Nanobody substitutions against an FeS cluster biogenesis domain-containing protein

The target is an FeS cluster biogenesis domain-containing protein from Bacillales.

Target sequence: MNSETYIDFIFARKAADSGFSQEIDSLLAELFPSKRISWYLDEKVSEGADVVIAEIKGMSPFQNEDEAIEFIEQRAGDTFWEYLQGYKIFIYPNKRGCGSCGTH

Starting nanobody: EVQLVESGGGVVQPGGSLRLSCAASGFFFDYSGMSWVRQAPGKGPEWVSSINADEDEILYADSVKGRFTISRDNSKNTLYLQMNSLRPEDTALYYCAKEGPRRRTLEYSSQGTLVTVSS

Predicted complex (target, then binder):
């Protein structure tokens, strides 16, 4: 089952010379090995912190937000969680897979 | 530094309404899930309601369903709780709380705002 999947992550660390976007790119490639998932990284600096917003989109087998969260929790390492400050997750399954999320 | 400041509590008669606000700062509010928790005198904390960052997952405790409405305004970094049809058992200190990104755990709560429902 394939779902249109949109995930925004916001990552932060204490500001350093460089490399935060490259490090985030590597973490996301490990987390999402599927070629059906891609991302765009927007790097910012804010008051002594490096900030990266990752806009992730593609097709996944996730049926809802809880499935995406469980997947991330099972695969992501400590560095990912150290940097992660928050997220937004939007899962749009093809119908029949969700009795509670398609009708409001 | 994470800061959460509640307001809107007060004394109201049964059947009345109150709207609580929680002003947030020091974290990425629009990427964070938020919750309301209450603590009645002499009792432990009770979860009331939660809303995720994009507002598409909203949950209520059975005791408040149909009477309370959680909402948020991400442009103002503010969380709300509309409380209608208030009952004496709703009397409690109400806190807002920030969810952590991992395992949906509550990371912070604040001083709270007191709601008293009495005739």

All structures and effects on binding here come from a prediction model, so they are presumably reasonable guesses, not measurements.

The first candidate is R103N. The binder's R103 lies against target E73 and forms a salt bridge with it. Predicted affinity rises sharply, and this becomes the reference, the design that later substitutions are made on and compared with. N103 has a backbone hydrogen bond to E73, and binder R104 gains contact with target I69. A shorter side chain may let the loop settle in a way that outweighs the lost charge pair.

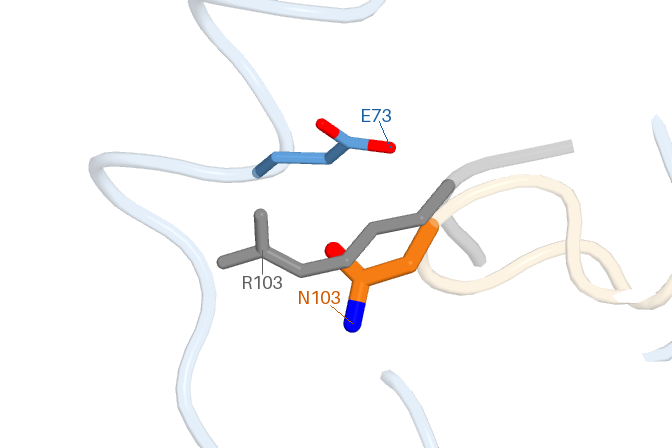
R103N beside target E73, with the old side chain in gray, the new one in orange and the target in blue. Here and below, any dashes link polar atoms that lie close in one sampled model; the text follows the consensus of the predictions, so the two can differ.

Next is D56S+N103Y. Binder D56 sits near the similarly charged target E65, and N103 has its backbone bond to target E73. The pair is a better predicted binder and becomes the reference. S56 only grazes E65, while Y103 keeps the backbone bond and also rests against E73. Less repulsion and more packing are both plausible reasons, and this candidate cannot separate them.

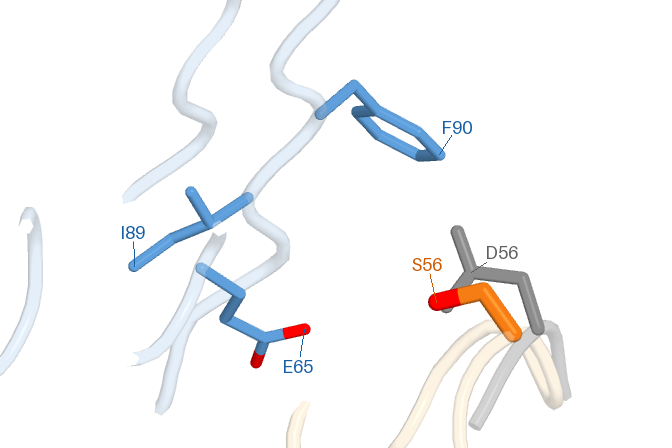
D56S with target E65, I89 and F90.

In S32L+R104T, the binder's serine hardly reaches target Q85, while its arginine forms a salt bridge with target D66 and leans on I69. Predicted affinity falls steeply. The model finds no reliable placement for the nanobody, so there are no new contacts to read. The lost charge pair, crowding by leucine, or both could be responsible.

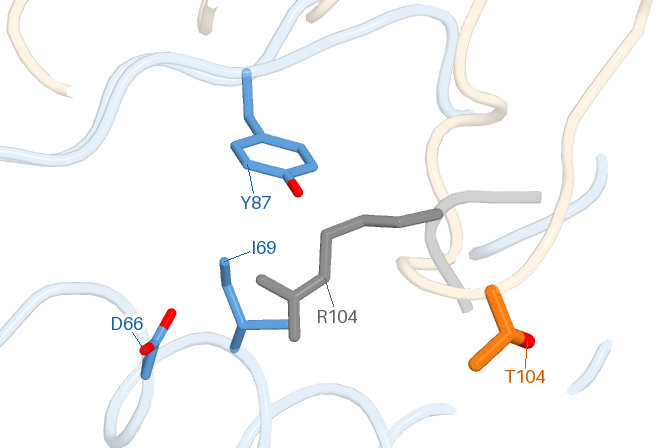
R104T with target D66, I69 and Y87.

F28Q+P101G changes a binder ring that covers target I10, V51 and Q85, and a proline that sits against target L84 and Y87. This is a far poorer predicted binder, with no dependable docking arrangement. Both substitutions remove nonpolar surface, and glycine probably loosens the loop, but their shares of the loss are unknown.

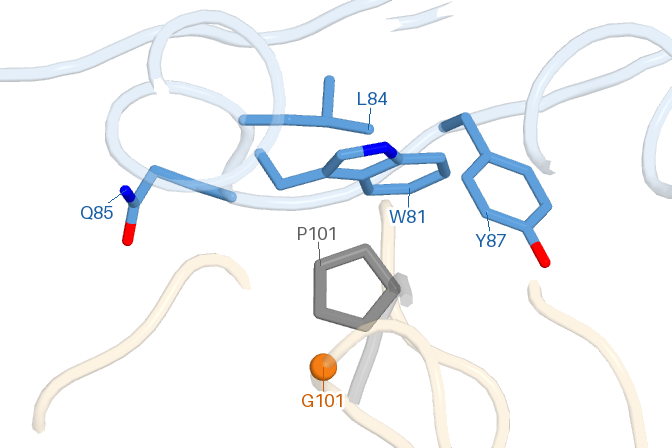
P101G, laid onto the earlier design's pose, with target W81, L84, Q85 and Y87.

P101M alters only the proline next to target L84 and Y87. Predicted affinity falls a long way. Methionine keeps those partners and reaches target I69, I72 and W81, but binder Y103 stops packing against target E73. Proline restricts the backbone, so it may hold the loop in a shape that is worth more than the extra hydrophobic contact.

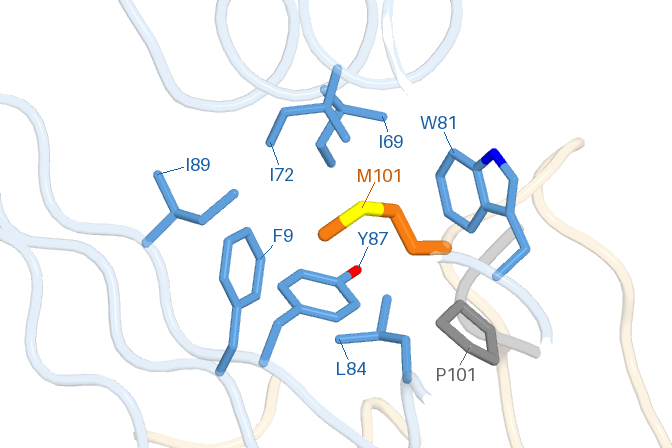
P101M with target F9, I69, I72, W81, L84, Y87 and I89.

S56T adds a methyl group to the binder serine that brushes target E65. Predicted affinity is essentially unchanged, and the reference keeps serine. Threonine makes only glancing contact with target E65 and F90, so one small neutral side chain seems to serve as well as the other.

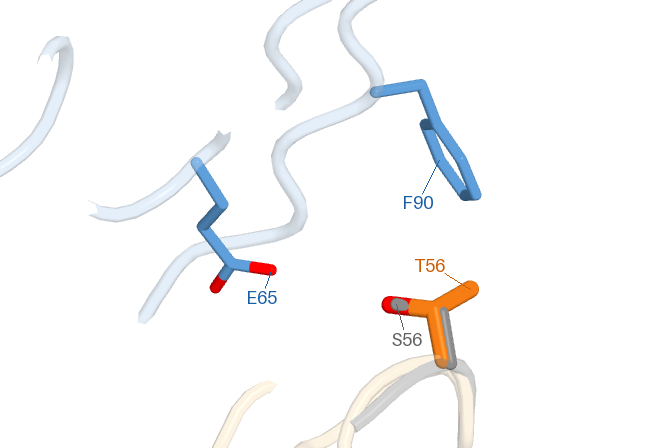
S56T with target E65 and F90.

F28V replaces the binder phenylalanine lying across target I10, V51 and Q85. The result is a much poorer predicted binder. Valine retains only I10, and a new contact between binder Y31 and target D8 does not make up the difference. Valine is hydrophobic but probably too short to span this patch.

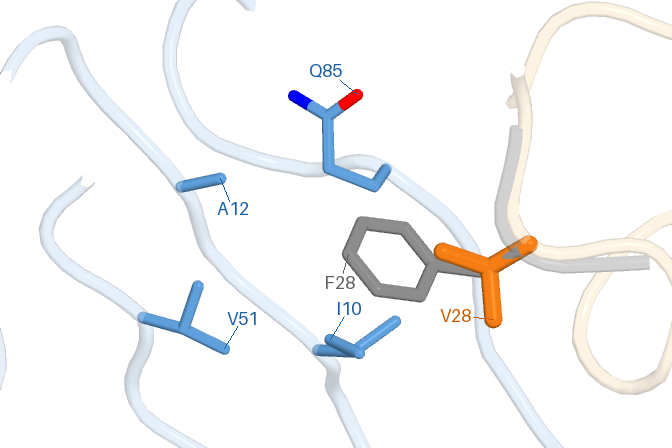
F28V with target I10, A12, V51 and Q85.

With R104H, the residue exchanged is the binder arginine that pairs with target D66 and touches I69. Predicted affinity falls. Histidine makes no consistent contact with the target. It is shorter and mostly uncharged at neutral pH, so it likely lacks both the reach and the charge to engage D66.

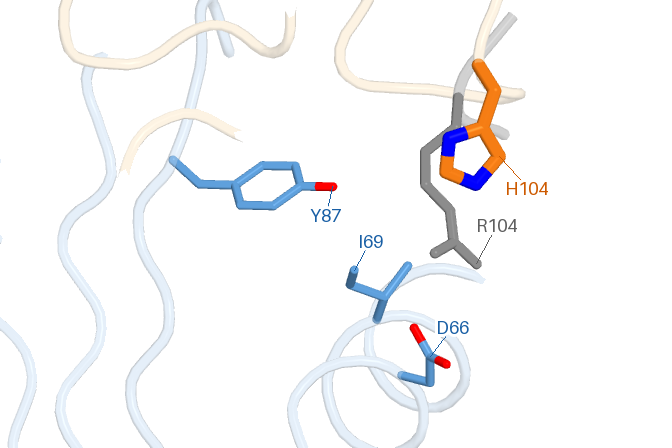
R104H with target D66, I69 and Y87.

R102V changes the loop's other contacting arginine, which forms a salt bridge with target D78 and lies against W81. Predicted affinity falls heavily, and the model cannot place the binder with confidence. Arginine can pair with a carboxylate while resting on an aromatic ring, a combined role that valine presumably cannot fill.

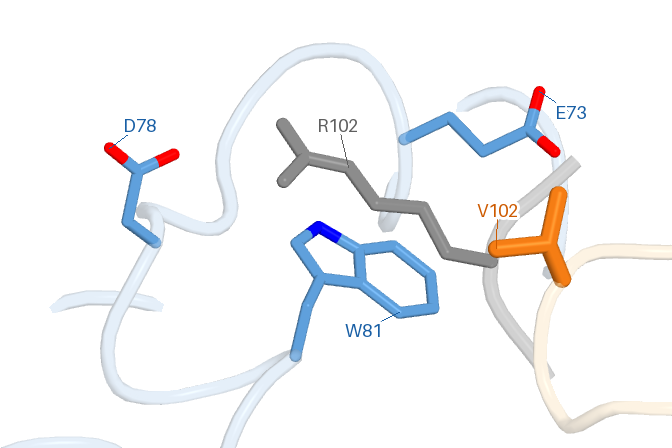
R102V with target E73, D78 and W81.

S56R puts a long, positive side chain where the binder's serine skims target E65. Predicted affinity stays about level, so the reference is retained. R56 lies against target F90 and Y92 and hydrogen bonds to Y92, while binder E57 now packs against E65. These added contacts do not explain the flat outcome, though the cost of ordering a flexible side chain may offset them.

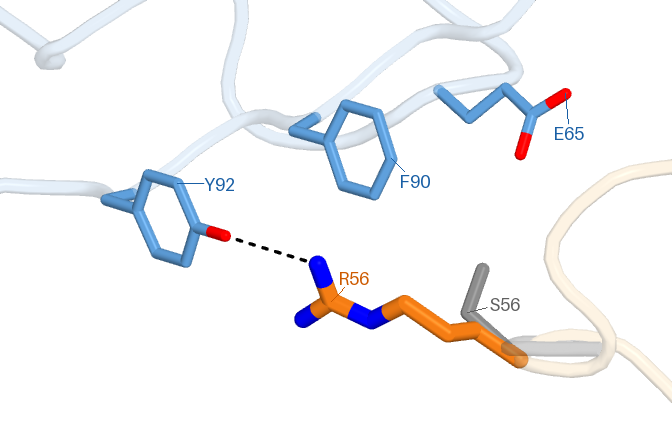
S56R with target E65, F90 and Y92.

Y31R acts on a binder tyrosine that nestles against target I10, G86, Y87 and K88 and shares a main-chain hydrogen bond with Y87. It gives a far poorer predicted binder, whose position on the target is uncertain. Arginine could in principle make the same backbone bond, which suggests that the ring's packing helps hold this segment against the target strand. A positive charge near K88 may also be unwelcome.

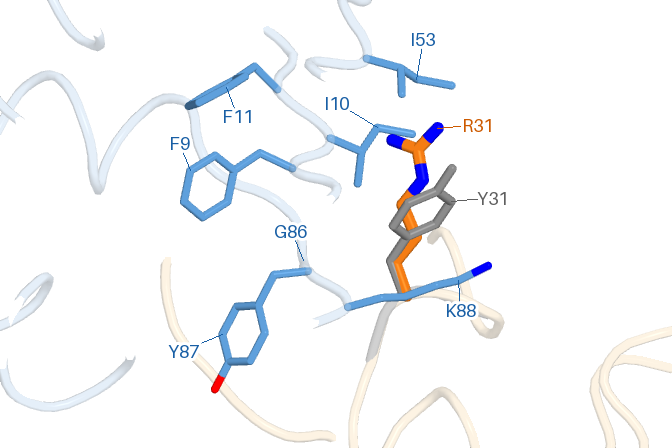
Y31R, laid onto the earlier design's pose, with target F9, I10, F11, I53, G86, Y87 and K88.

F28I returns to the binder ring over target I10, V51 and Q85. Predicted affinity falls sharply. As with valine, only the I10 contact survives, and binder Y31 picks up target D8. An extra carbon on a branched side chain apparently cannot reproduce the reach and flat face of phenylalanine.

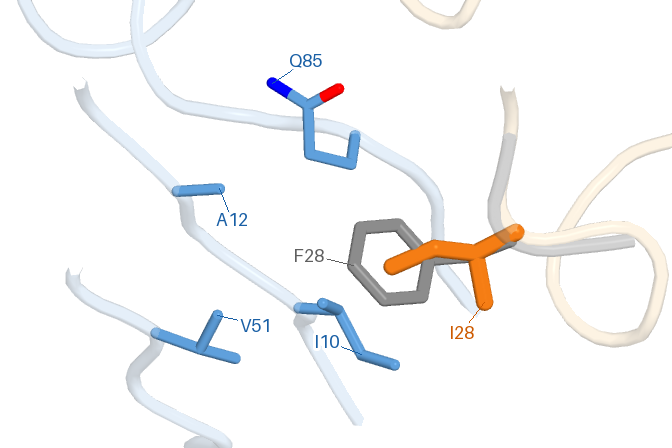
F28I with target I10, A12, V51 and Q85.

D30G removes a binder side chain that has only marginal contact with target K88. This candidate is a poorer predicted binder. Glycine is just as marginal there, so the contacts offer no explanation. Added flexibility between binder F28 and Y31, or loss of a longer-range attraction to the lysine, is possible.

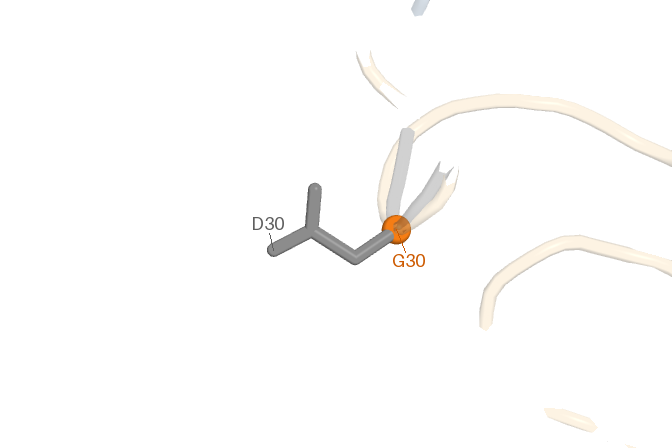
D30G, with no target residue close enough to be drawn.

N52V+Y103A changes the binder asparagine that hydrogen bonds to target E65 and the tyrosine that holds target E73 through packing and a backbone bond. Predicted affinity falls by a wide margin. V52 has no stable partner, and A103 scarcely meets E73. Interactions disappear at both sites, so neither substitution can be blamed alone.

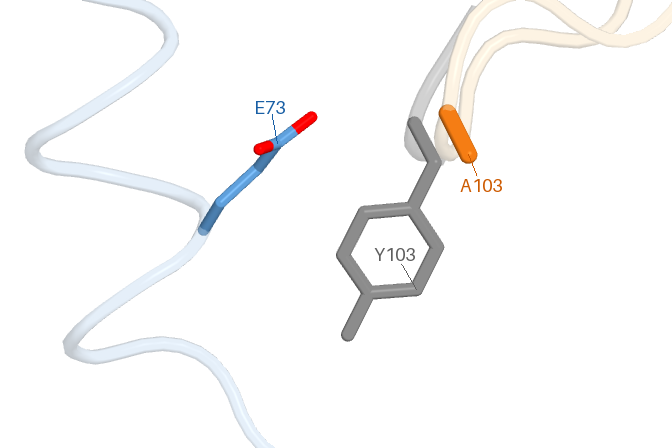
Y103A with target E73.

F28W enlarges the binder ring that contacts target I10, V51 and Q85. Predicted affinity falls, though less than with valine or isoleucine. Tryptophan keeps those partners and adds target A12, so lost contacts are not the cause. The series suggests that this patch prefers an aromatic ring, with phenylalanine fitting more comfortably than the bulkier indole.

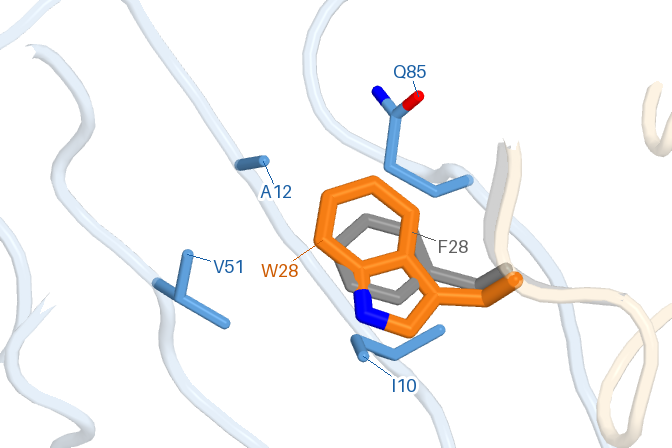
F28W with target I10, A12, V51 and Q85.

In S56K+Y103N, the binder's serine starts at the fringe of target E65, and its tyrosine lies along target E73 with a backbone bond to it. The combination is a poorer predicted binder. K56 reaches target F90, while N103 keeps the bond but gives up the packing. Since arginine at 56 makes little difference, the missing tyrosine is the likelier cause, although lysine is not tested alone.

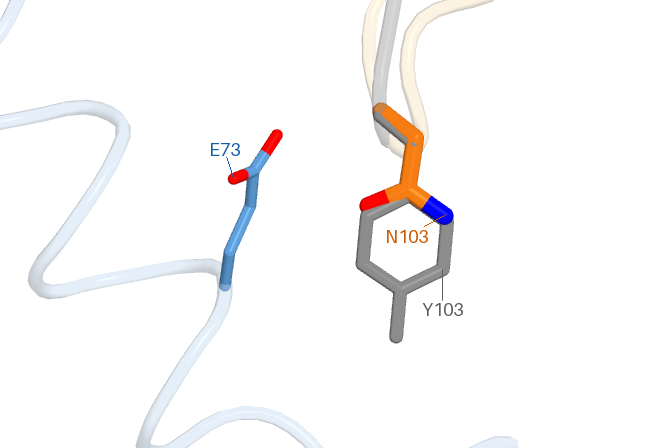
Y103N with target E73.

E57S+P101W replaces a binder glutamate near the acidic target residues E65 and D66, along with the proline against target L84 and Y87. Predicted affinity falls greatly, and the nanobody shifts on the target. S57 makes no lasting contact. W101 touches target I69, I72, E73, W81, L84 and Y87 and hydrogen bonds to E73, and binder Y31 gains target D8. However, binder R102 loses both D78 and W81, and Y103 loses its backbone bond to E73. As with methionine, bulk at 101 seems to displace its neighbors, though E57S may contribute too.

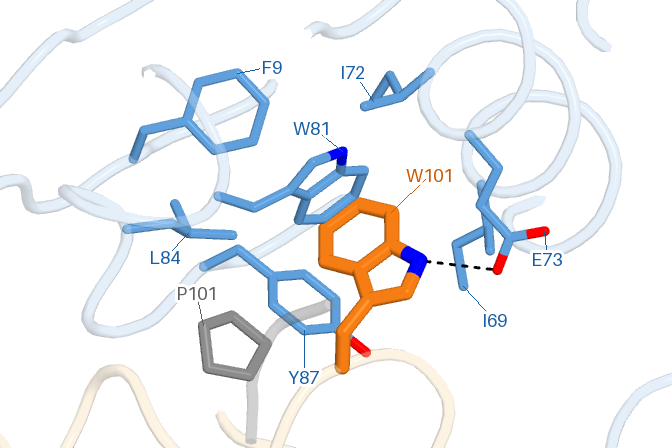
P101W with target F9, I69, I72, E73, W81, L84 and Y87.

D54F+R102Y exchanges a binder aspartate that touches target F90 close to E65, and the arginine that engages target D78 and W81. This is a much poorer predicted binder, for which no trustworthy complex emerges. Losing the D78 salt bridge would fit the R102V result, but a large ring at 54 could also crowd the interface.

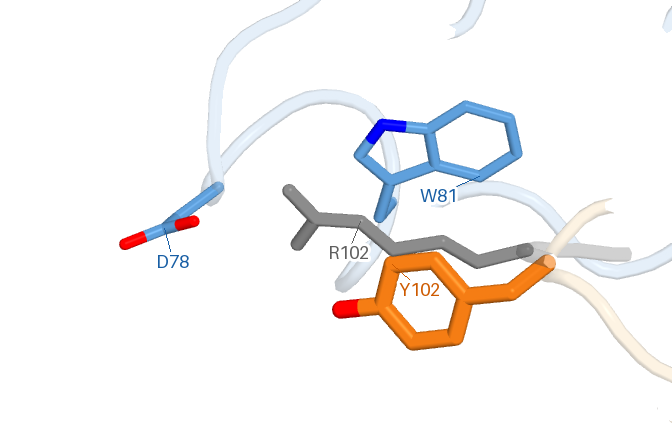
R102Y with target D78 and W81.

D54N swaps that same binder aspartate, against target F90 and near the negative charge of E65, for its amide. Predicted affinity rises, and the candidate becomes the reference. N54 keeps the F90 contact and adds a hydrogen bond to the backbone of target I89. The likely reason is that asparagine preserves the shape while removing the repulsion and supplying a hydrogen bond donor.

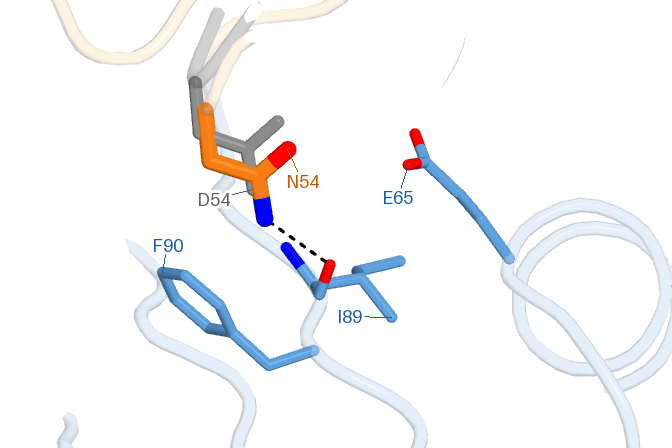
D54N with target E65, I89 and F90.

The best design overall is this reference, which carries D54N+D56S+R103Y relative to the start. It is a far better predicted binder than the starting nanobody, and its interface is modelled with confidence.

Final sequence: EVQLVESGGGVVQPGGSLRLSCAASGFFFDYSGMSWVRQAPGKGPEWVSSINANESEILYADSVKGRFTISRDNSKNTLYLQMNSLRPEDTALYYCAKEGPRYRTLEYSSQGTLVTVSS

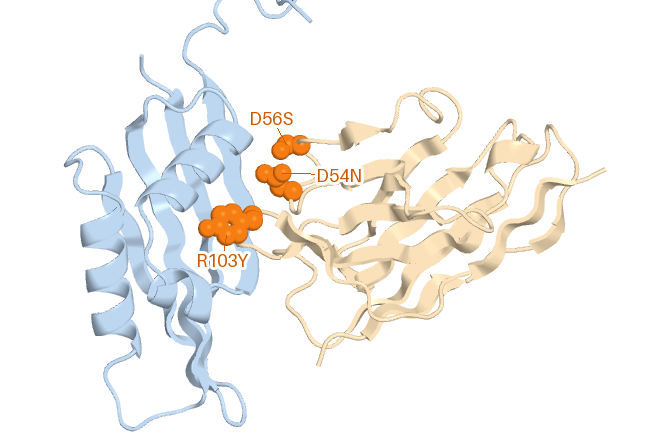
The whole final complex, with the target in pale blue, the binder in pale orange and the side chains that differ from the start as orange spheres.

Along the target's strands, the predictions favor aromatic side chains on the binder. Position 28 does best with phenylalanine, which rests on target I10 and Q85 in the final design. Position 31 favors tyrosine, packed against target D8, I10 and G86 through K88 and bonded to the Y87 backbone. Neutral amides suit the region around target E65, I89 and F90: binder N54 outperforms aspartate, and N52 hydrogen bonds to E65, although its contribution is not isolated. Position 56 is tolerant, with serine, threonine and arginine faring about equally.

Against the target's helices, the predictions favor a compact proline at binder position 101, an arginine at 102 for target D78 and W81, and another at 104 for target D66 and I69. Between the arginines, position 103 does better with a neutral residue that makes the backbone bond to target E73, and the best design has tyrosine there.

The changes to avoid, by these predictions, are shrinking or enlarging the binder's F28, replacing Y31 with arginine, putting glycine at 30, adding bulk at 101, and giving up R102 or R104. Extra contacts alone are a poor guide, since larger side chains at 28, 56 and 101 all touch more of the target without raising predicted affinity.